Student: The target is the core-binding (CB) domain of the integrase from Enterobacteria phage P4.

Target sequence: YTFEAIAREWHASNKRWSEDHRSRVLRYLELYIFPHIGSSDIRQLKTSHLLAPIKKVDASGKHDVAQRLQQRVTAIMRYAV

Starting antibody Fv, numbered sequentially along each chain: VH: QVQLVQSGAEVKKPGSSVKVSCKASGGVSSADPISWVRQAPGQGLEWMGWIKLNGWYSNYAQKFQGRVIITADESSNTAYMELNSLKSEDTAVYYCAKPPEFDEDSPSPTPDGALDIWGQGTMVTVSS VL: DIVLTQTPLSLPVSLGDQASISCRSSQSVVDRNGVNWLHWYLQKPGQSPKLLIYKASNRASGVPDRFSGSGSGTDFTLKISRVEAEDLGVYFCSQDVRVLVYTFGAGTKLELK

Computed backbone of the complex, before any changes:
């Protein structure tokens, strides 16, 4: 099970978001997270692997985006348990 | 005010290469993707690929795979597009473009993906 | 690749006319969440394209309300309620339903009769 596959399943399970917001949440993962860890086996991902792409976004000056991505990645990892 | 400023026009011979620069200014993030789009005279627009200004990731259109090299210099907020083995059909205006910045928390639909900011274009003429 | 077919390719008008431009995609450009990733641009001679409409129906900043977009899935329409001289040029539709992977229609030239 890849991180991307589980993240897409997690995303599909959330029905509370508006259509545009649901698309935006997934797009941010596709832009900033999946290129780094999307193909990784989610069971083998360590905290350092999860934080690396978030730190790059934060270092780019997108601090609010980085905070949002950290919240999303955390939710995905909890969903995967 | 975000701006994309491109290098000047070029005249090239078949078989040579061209490298066009695109400098971003006015509050652009180094994680922002910069797309390259070309337009042959009297023709439509053709997406070539994108790169993040921090150089970490790029994506190429299938048609240009192997002929185009898209790079970035994070310290100068500059993206580059290099096209090799030029032919006369590569004569075109080459644009860089990016989606806008927007508030992720906006209650209204946001312009994700839309190419809102365009460089002025760089004419590349390939002739013998 | 997702092919975008625009009709008509040339649209002669008089100032004050209504104008309607169609864009049809070879595959759906709506995502699983119902968002249509279809955008419209105007390019005037010697200029870069300018964004008009994003996500099918949302006007970009500074775009007059005489421009409207509609449609879903594979069939999209741009309408201009009263054409002004500044509206003349070539209109392109574009899509990126796969994140930042773009294709463009061939364009519709809006020109005076």
């Amino acid at each position: 099970y890849t991180f991307e596959a589980i993240a897409r399943e997690w995303h599909a399970s959330n029905k509370r978001w508006s259509e545009d917001h649901r698309s935006r949440v997934l797009r941010y993962l596709e832009l900033y997270i999946f290129p780094h860890i999307g193909s990784s086996d989610i069971r083998q991902l360590k905290t350092s692997h999860l934080l690396a792409p978030i730190k790059k976004v934060d270092a780019s000056g997108k601090h609010d985006v980085a905070q949002r991505l950290q919240q999303r990645v955390t939710a995905i990892m909890r969903y995967a348990v | 005010q975000v701006q994309l400023v491109q290098s000047g026009a070029e005249v090239k011979k078949p078989g040579s290469s061209v490298k066009v620069s695109c400098k971003a200014s006015g509050g652009v993030s180094s994680a922002d993707p910069i797309s390259w789009v070309r337009q042959a005279p009297g023709q439509g627009l053709e997406w070539m690929g994108w790169i993040k200004l921090n150089g970490w990731y790029s994506n190429y259109a299938q048609k240009f795979q192997g002929r185009v090299i898209i790079t970035a210099d994070e310290s100068s907020n500059t993206a580059y597009m290099e096209l090799n083995s030029l032919k006369s059909e590569d004569t075109a205006v080459y644009y860089c473009a990016k989606p806008p910045e927007f508030d992720e928390d906006s209650p209204s639909p946001t312009p994700d993906g839309a190419l809102d900011i365009w460089g002025q274009g760089t004419m590349v003429t390939v002739s013998s | 690749d997702i092919v975008l077919t625009q009709t008509p390719l040339s649209l002669p008008v008089s100032l004050g006319d209504q104008a309607s431009i169609s864009c049809r995609s070879s595959q759906s450009v709506v995502d699983r969440n119902g968002v249509n990733w279809l955008h419209w641009y105007l390019q005037k001679p010697g200029q870069s394209p300018k964004l008009l409409i994003y996500k099918a129906s949302n006007r970009a900043s500074g775009v007059p309300d005489r421009f409207s977009g509609s449609g879903s899935g594979t069939d999209f329409t741009l309408k201009i309620s009263r054409v002004e001289a500044e509206d003349l040029g070539v209109y392109f539709c574009s899509q990126d339903v796969r994140v930042l992977v773009y294709t463009f229609g061939a364009g519709t030239k809006l020109e005076l009769k």

All structures and binding outcomes here are a model's predictions, not laboratory measurements.

What does heavy-chain E101L do?

Tutor: It weakens the modelled interaction, so the starting design remains the incumbent, the best so far. This CDR-H3 glutamate forms a salt bridge with target K62. Leucine has no charge to offer the lysine, and with it the antibody cannot be placed reliably. That suggests the charge pair helps position the loop.

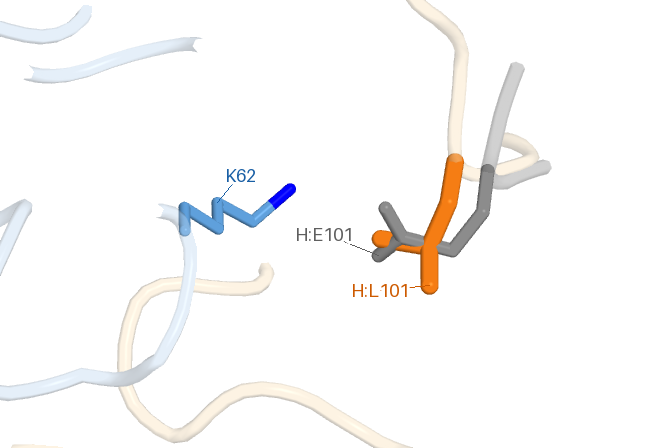
Heavy-chain E101L beside target K62, with the old side chain in gray, the new one in orange and target residues in blue. Here and below, any dashes link polar atoms that lie close in one sampled model; the text goes by what most predictions agree on, which may be fewer bonds.

Student: How about heavy-chain N54M+D112E?

Tutor: The modelled interaction gets weaker, and neither mutation is kept. In the incumbent, N54 in CDR-H2 only grazes target K56, while D112 in CDR-H3 sits near another negative charge, target D20. Glutamate would retain that charge on a longer arm. However, the pair yields no dependable binding geometry, and the blame cannot be assigned to either mutation.

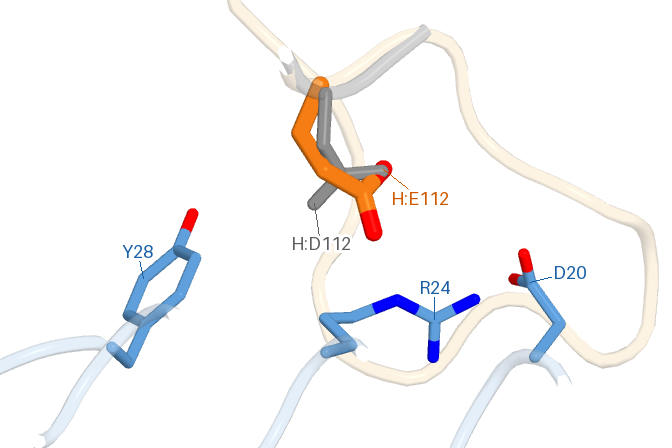
Heavy-chain D112E with target D20, R24 and Y28.

Student: What happens with heavy-chain S106A + light-chain W37Y?

Tutor: This step strengthens the modelled interaction and becomes the incumbent. Heavy-chain position 106, in CDR-H3, only brushes target R24 as either serine or alanine. Light-chain W37, a framework residue, rests against target S23 and R27. Tyrosine keeps an aromatic ring against R27 and adds a hydrogen bond to S23.

Elsewhere, heavy-chain W56 gains contact with target P53, while light-chain N33 loses its hydrogen bond to target S23. The tyrosine offers the more visible explanation, but the mutations arrive together, so neither earns the credit alone.

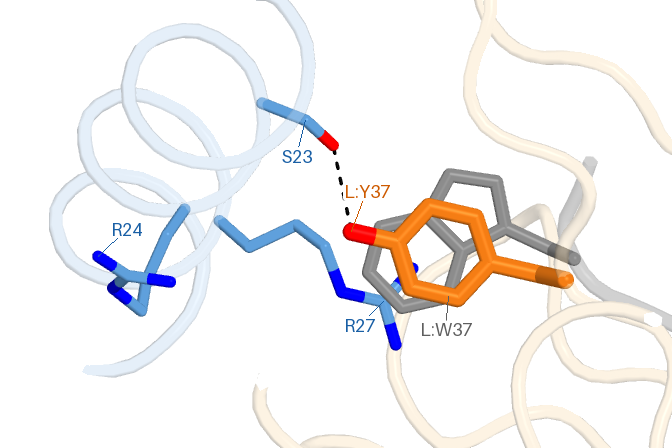
Light-chain W37Y with target S23, R24 and R27.

Student: And heavy-chain K52F?

Tutor: The modelled interaction gets stronger, and the mutation is carried forward. The CDR-H2 lysine hydrogen-bonds to the backbone of target L31 and lies against target Y32. Phenylalanine gives up that bond and packs against both residues. A leucine and a tyrosine make a largely nonpolar patch, which plausibly suits a ring better than a charged amine. Heavy-chain F102 also gains packing against target Y28 and L31.

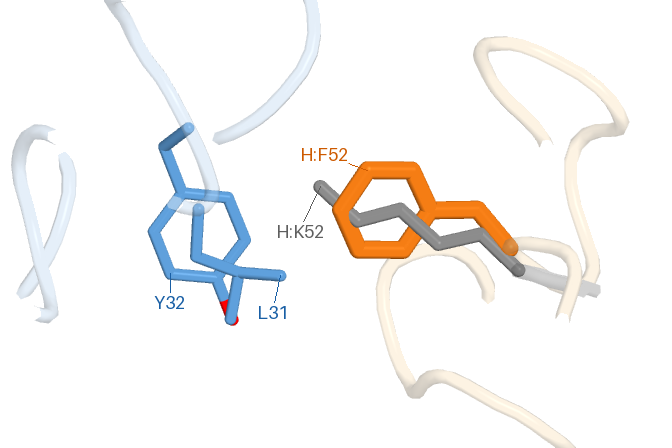
Heavy-chain K52F with target L31 and Y32.

Student: What does heavy-chain N54M do by itself?

Tutor: It makes the modelled interaction stronger and joins the incumbent. The local contacts hardly explain this: asparagine grazes target K56, and methionine only skims K56 and S60.

The clearer changes are in CDR-H3. Heavy-chain E104 gains a hydrogen bond to target H21. Heavy-chain D112 gains one to target Y28 and escapes the like charge of target D20, though it loses a salt bridge to target R27. The benefit may therefore be indirect. This mutation was earlier part of a losing pair, so its partner or its background evidently matters.

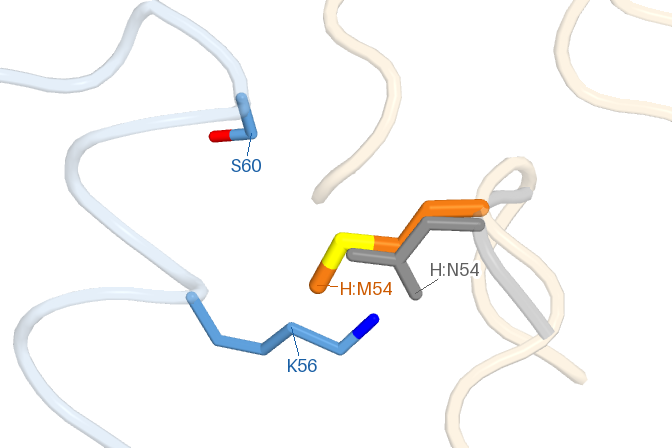
Heavy-chain N54M with target K56 and S60.

Student: How does heavy-chain G113I fare?

Tutor: The modelled interaction weakens, so glycine stays. This CDR-H3 position has only marginal contact with target R27. Isoleucine does settle against the arginine, but heavy-chain W50 loses contact with target L31, and heavy-chain W56 loses target Y32 and V57. A local gain seems to come at the expense of the fit elsewhere.

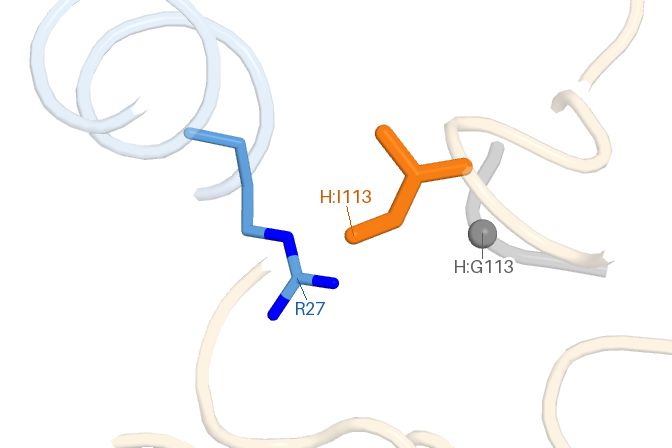
Heavy-chain G113I with target R27.

Student: What about heavy-chain S108N?

Tutor: That gives a weaker modelled interaction and is set aside. The CDR-H3 serine hydrogen-bonds to target D20 and R24 and sits snugly against D20. Asparagine is polar too, yet makes only glancing contact with them. Its larger amide probably cannot reproduce the geometry of the small hydroxyl. Heavy-chain D112 also loses target Y28 and is again near the like charge of D20, although it regains its salt bridge to target R27.

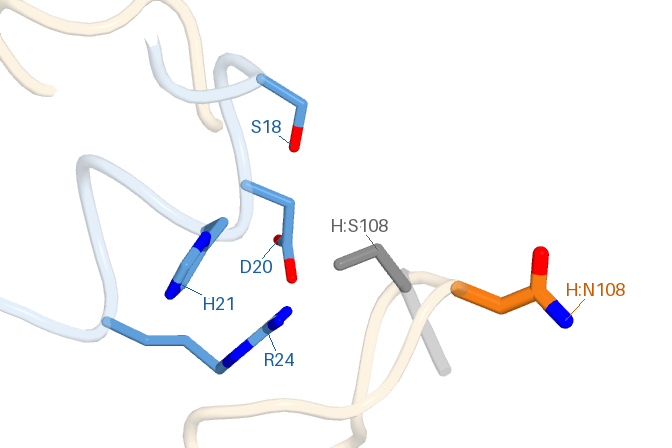
Heavy-chain S108N with target S18, D20, H21 and R24.

Student: What comes of heavy-chain F52N+D112Y?

Tutor: The modelled interaction becomes much weaker, and the incumbent stands. Heavy-chain F52 covers target L31 and Y32, while heavy-chain D112 lies against target R24 and Y28 and hydrogen-bonds to the latter. The mutant has no trustworthy placement to compare. Removing a ring from the nonpolar patch could hurt, as could replacing an acid with a bulky ring beside an arginine, but this step cannot separate the two.

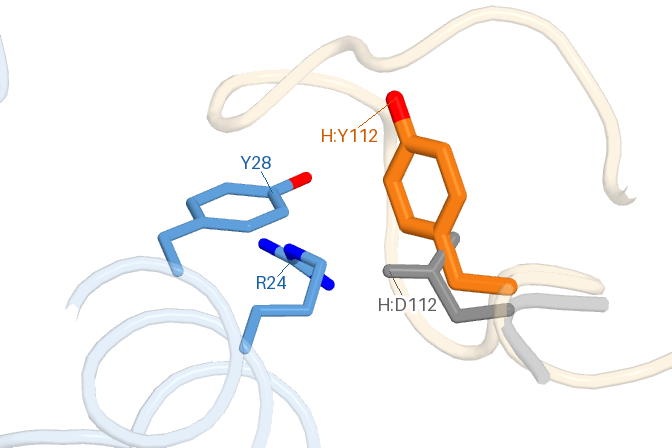
Heavy-chain D112Y with target R24 and Y28.

Student: And heavy-chain D112E + light-chain D31Y?

Tutor: Together they strengthen the modelled interaction, and both enter the incumbent. Heavy-chain E112 still lies against target R24 and Y28. It loses the hydrogen bond to Y28, but the longer side chain reaches target R27 for packing and a salt bridge. In CDR-L1, light-chain D31 offers just a hydrogen bond to target S23, whereas tyrosine spreads across target S23, L26, R27 and E30 and hydrogen-bonds to E30.

Heavy-chain F102 also gains target V65, R68 and L69, while heavy-chain D32 loses its salt bridge to target K62. Longer reach and broader coverage of the helix are both plausible contributors, though neither is tested alone.

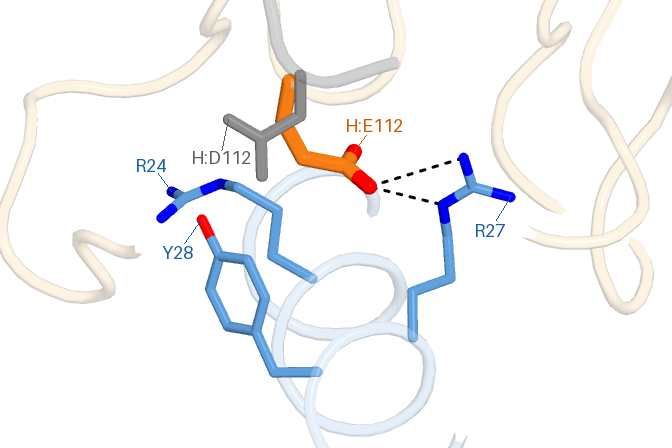
Heavy-chain D112E with target R24, R27 and Y28.

Student: What is the effect of light-chain Y37E?

Tutor: A far weaker modelled interaction, so tyrosine is retained. In the incumbent it lies against target S23 and R27 and hydrogen-bonds to R27. Glutamate keeps contact with R27 and forms a salt bridge, but loses S23. Heavy-chain F102 also loses target R68 and L69, and heavy-chain D103 loses its backbone hydrogen bond to target R24. The ring apparently supports the wider interface in a way that a charge pair cannot replace.

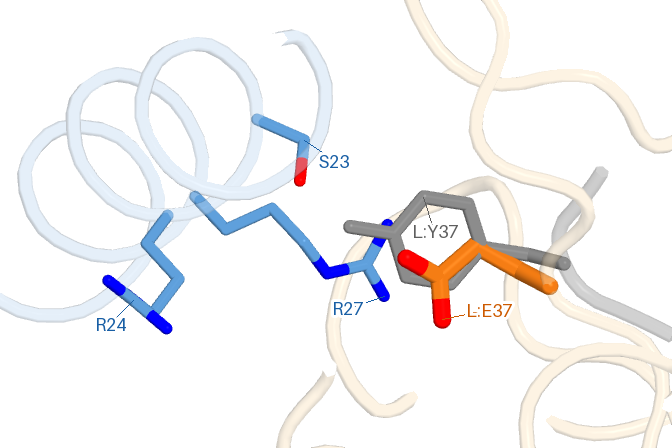
Light-chain Y37E with target S23, R24 and R27.

Student: How about heavy-chain D103Y + light-chain V35Q?

Tutor: The modelled interaction weakens sharply, and both are dropped. D103 in CDR-H3 uses its backbone to hydrogen-bond with target R24 and Y28, and V35 in CDR-L1 nestles against target E19, D20 and S23. The mutant complex is too uncertain to read. Tyrosine might reshape the loop, or glutamine might fit poorly in the compact valine's place, but the cause is unresolved.

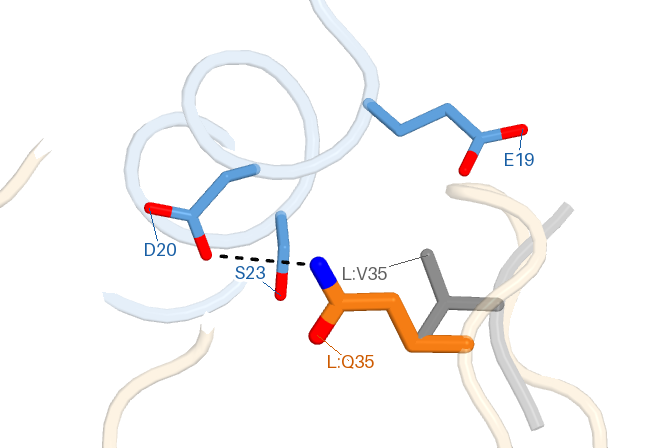
Light-chain V35Q with target E19, D20 and S23.

Student: What does heavy-chain E101F+F102Y do?

Tutor: It leaves the modelled interaction much weaker, and the incumbent is unchanged. Heavy-chain F101 touches target K62 and V65 but cannot make the glutamate's salt bridge. Heavy-chain F102 sits among target Y28, Y32, V65, R68 and L69, whereas tyrosine makes only a backbone hydrogen bond to Y28. Heavy-chain E104 also loses its salt bridge to target R68.

The extra hydroxyl may be unwelcome in that largely nonpolar pocket, and the lost charge echoes heavy-chain E101L. Either or both could be responsible.

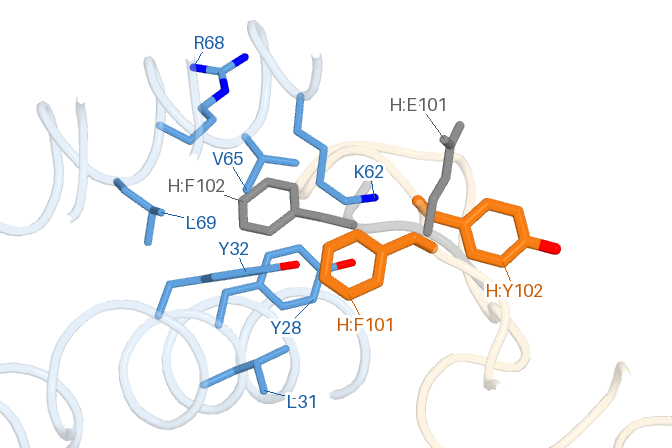
Heavy-chain E101F+F102Y with target Y28, L31, Y32, K62, V65, R68 and L69.

Student: What happens with heavy-chain G113E + light-chain Y31S?

Tutor: The modelled interaction gets far weaker, so neither is carried forward. Heavy-chain E113 gains packing and a salt bridge with target R27, which glycine scarcely reaches. Light-chain S31, however, only grazes target S23, giving up the tyrosine's broad contact and its hydrogen bond to target E30. Heavy-chain F102 also loses target Y32 and R68. The new salt bridge does not rescue the pair, and the damage could come from losing the ring, the glycine or both.

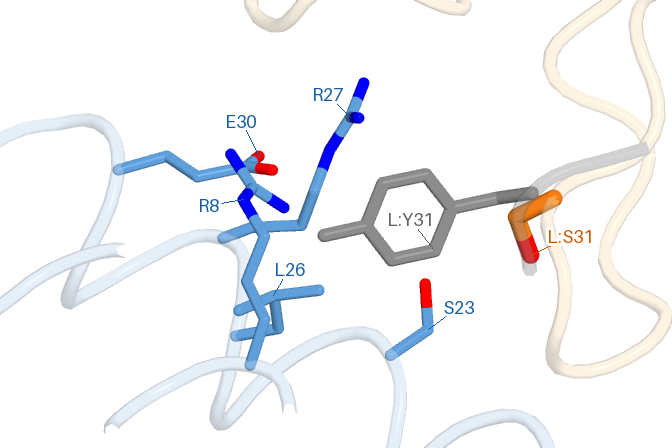
Light-chain Y31S with target R8, S23, L26, R27 and E30.

Student: And heavy-chain G113A?

Tutor: It greatly weakens the modelled interaction, and glycine stays. Adding just a methyl group near target R27 leaves the antibody without a reliable placement. Bulk alone is a poor explanation, since the larger isoleucine did less harm, albeit in an earlier incumbent. Every design replacing this glycine loses ground, so the loop may need a backbone shape that glycine adopts most easily.

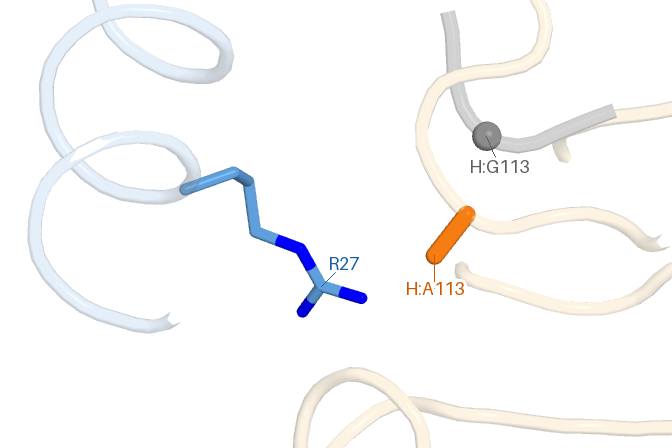
Heavy-chain G113A with target R27.

Student: How does light-chain D96Y fare?

Tutor: The modelled interaction is much weaker, and the mutation is rejected. This CDR-L3 aspartate holds target R27 through a salt bridge and a backbone hydrogen bond. With tyrosine, no convincing bound arrangement emerges. The likely reading is that the arginine needs a compact, negatively charged partner here.

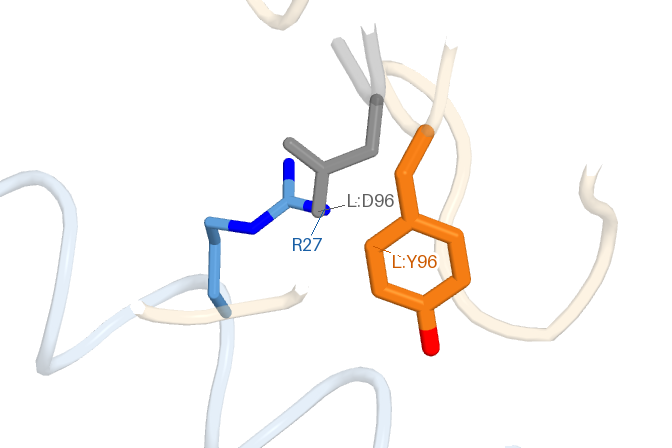
Light-chain D96Y with target R27.

Student: Which design comes out best overall?

Tutor: The incumbent carrying heavy-chain K52F+N54M+S106A+D112E and light-chain D31Y+W37Y. Its modelled interaction is far stronger than the starting design's, and its interface is predicted with confidence.

Final sequence: VH: QVQLVQSGAEVKKPGSSVKVSCKASGGVSSADPISWVRQAPGQGLEWMGWIFLMGWYSNYAQKFQGRVIITADESSNTAYMELNSLKSEDTAVYYCAKPPEFDEDAPSPTPEGALDIWGQGTMVTVSS VL: DIVLTQTPLSLPVSLGDQASISCRSSQSVVYRNGVNYLHWYLQKPGQSPKLLIYKASNRASGVPDRFSGSGSGTDFTLKISRVEAEDLGVYFCSQDVRVLVYTFGAGTKLELK

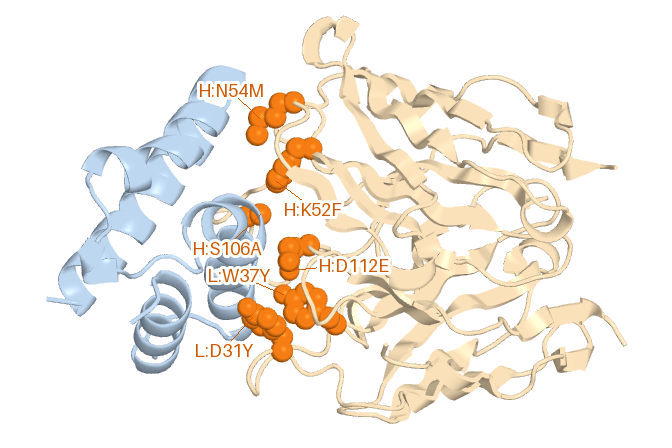
The whole final complex, with the target in pale blue, the binder in pale orange and side chains that differ from the start as orange spheres.

Student: So what does this target want from a binder?

Tutor: The predictions favor aromatic rings against its helices. Heavy-chain F52 covers target L31 and Y32, heavy-chain F102 sits among target Y28, Y32, V65, R68 and L69, and light-chain Y31 and Y37 lie against target S23 and R27. Heavy-chain W56 also makes broad contact around target H36, though no step tests it.

They also favor well-placed acids facing the target's basic residues: heavy-chain E101 for target K62, and heavy-chain E112 with light-chain D96 for target R27. Heavy-chain E104 and D105, likewise untested, pair with target R68. Within CDR-H3, small residues are preferred at two places: serine at 108, bonding to target D20 and R24, and glycine at 113.

The predictions argue against removing the acids at heavy-chain 101 or light-chain 96, enlarging those small residues, or trading the ring at light-chain 37 for a charge. A new contact with target R27 is not worth having when it costs aromatic packing elsewhere.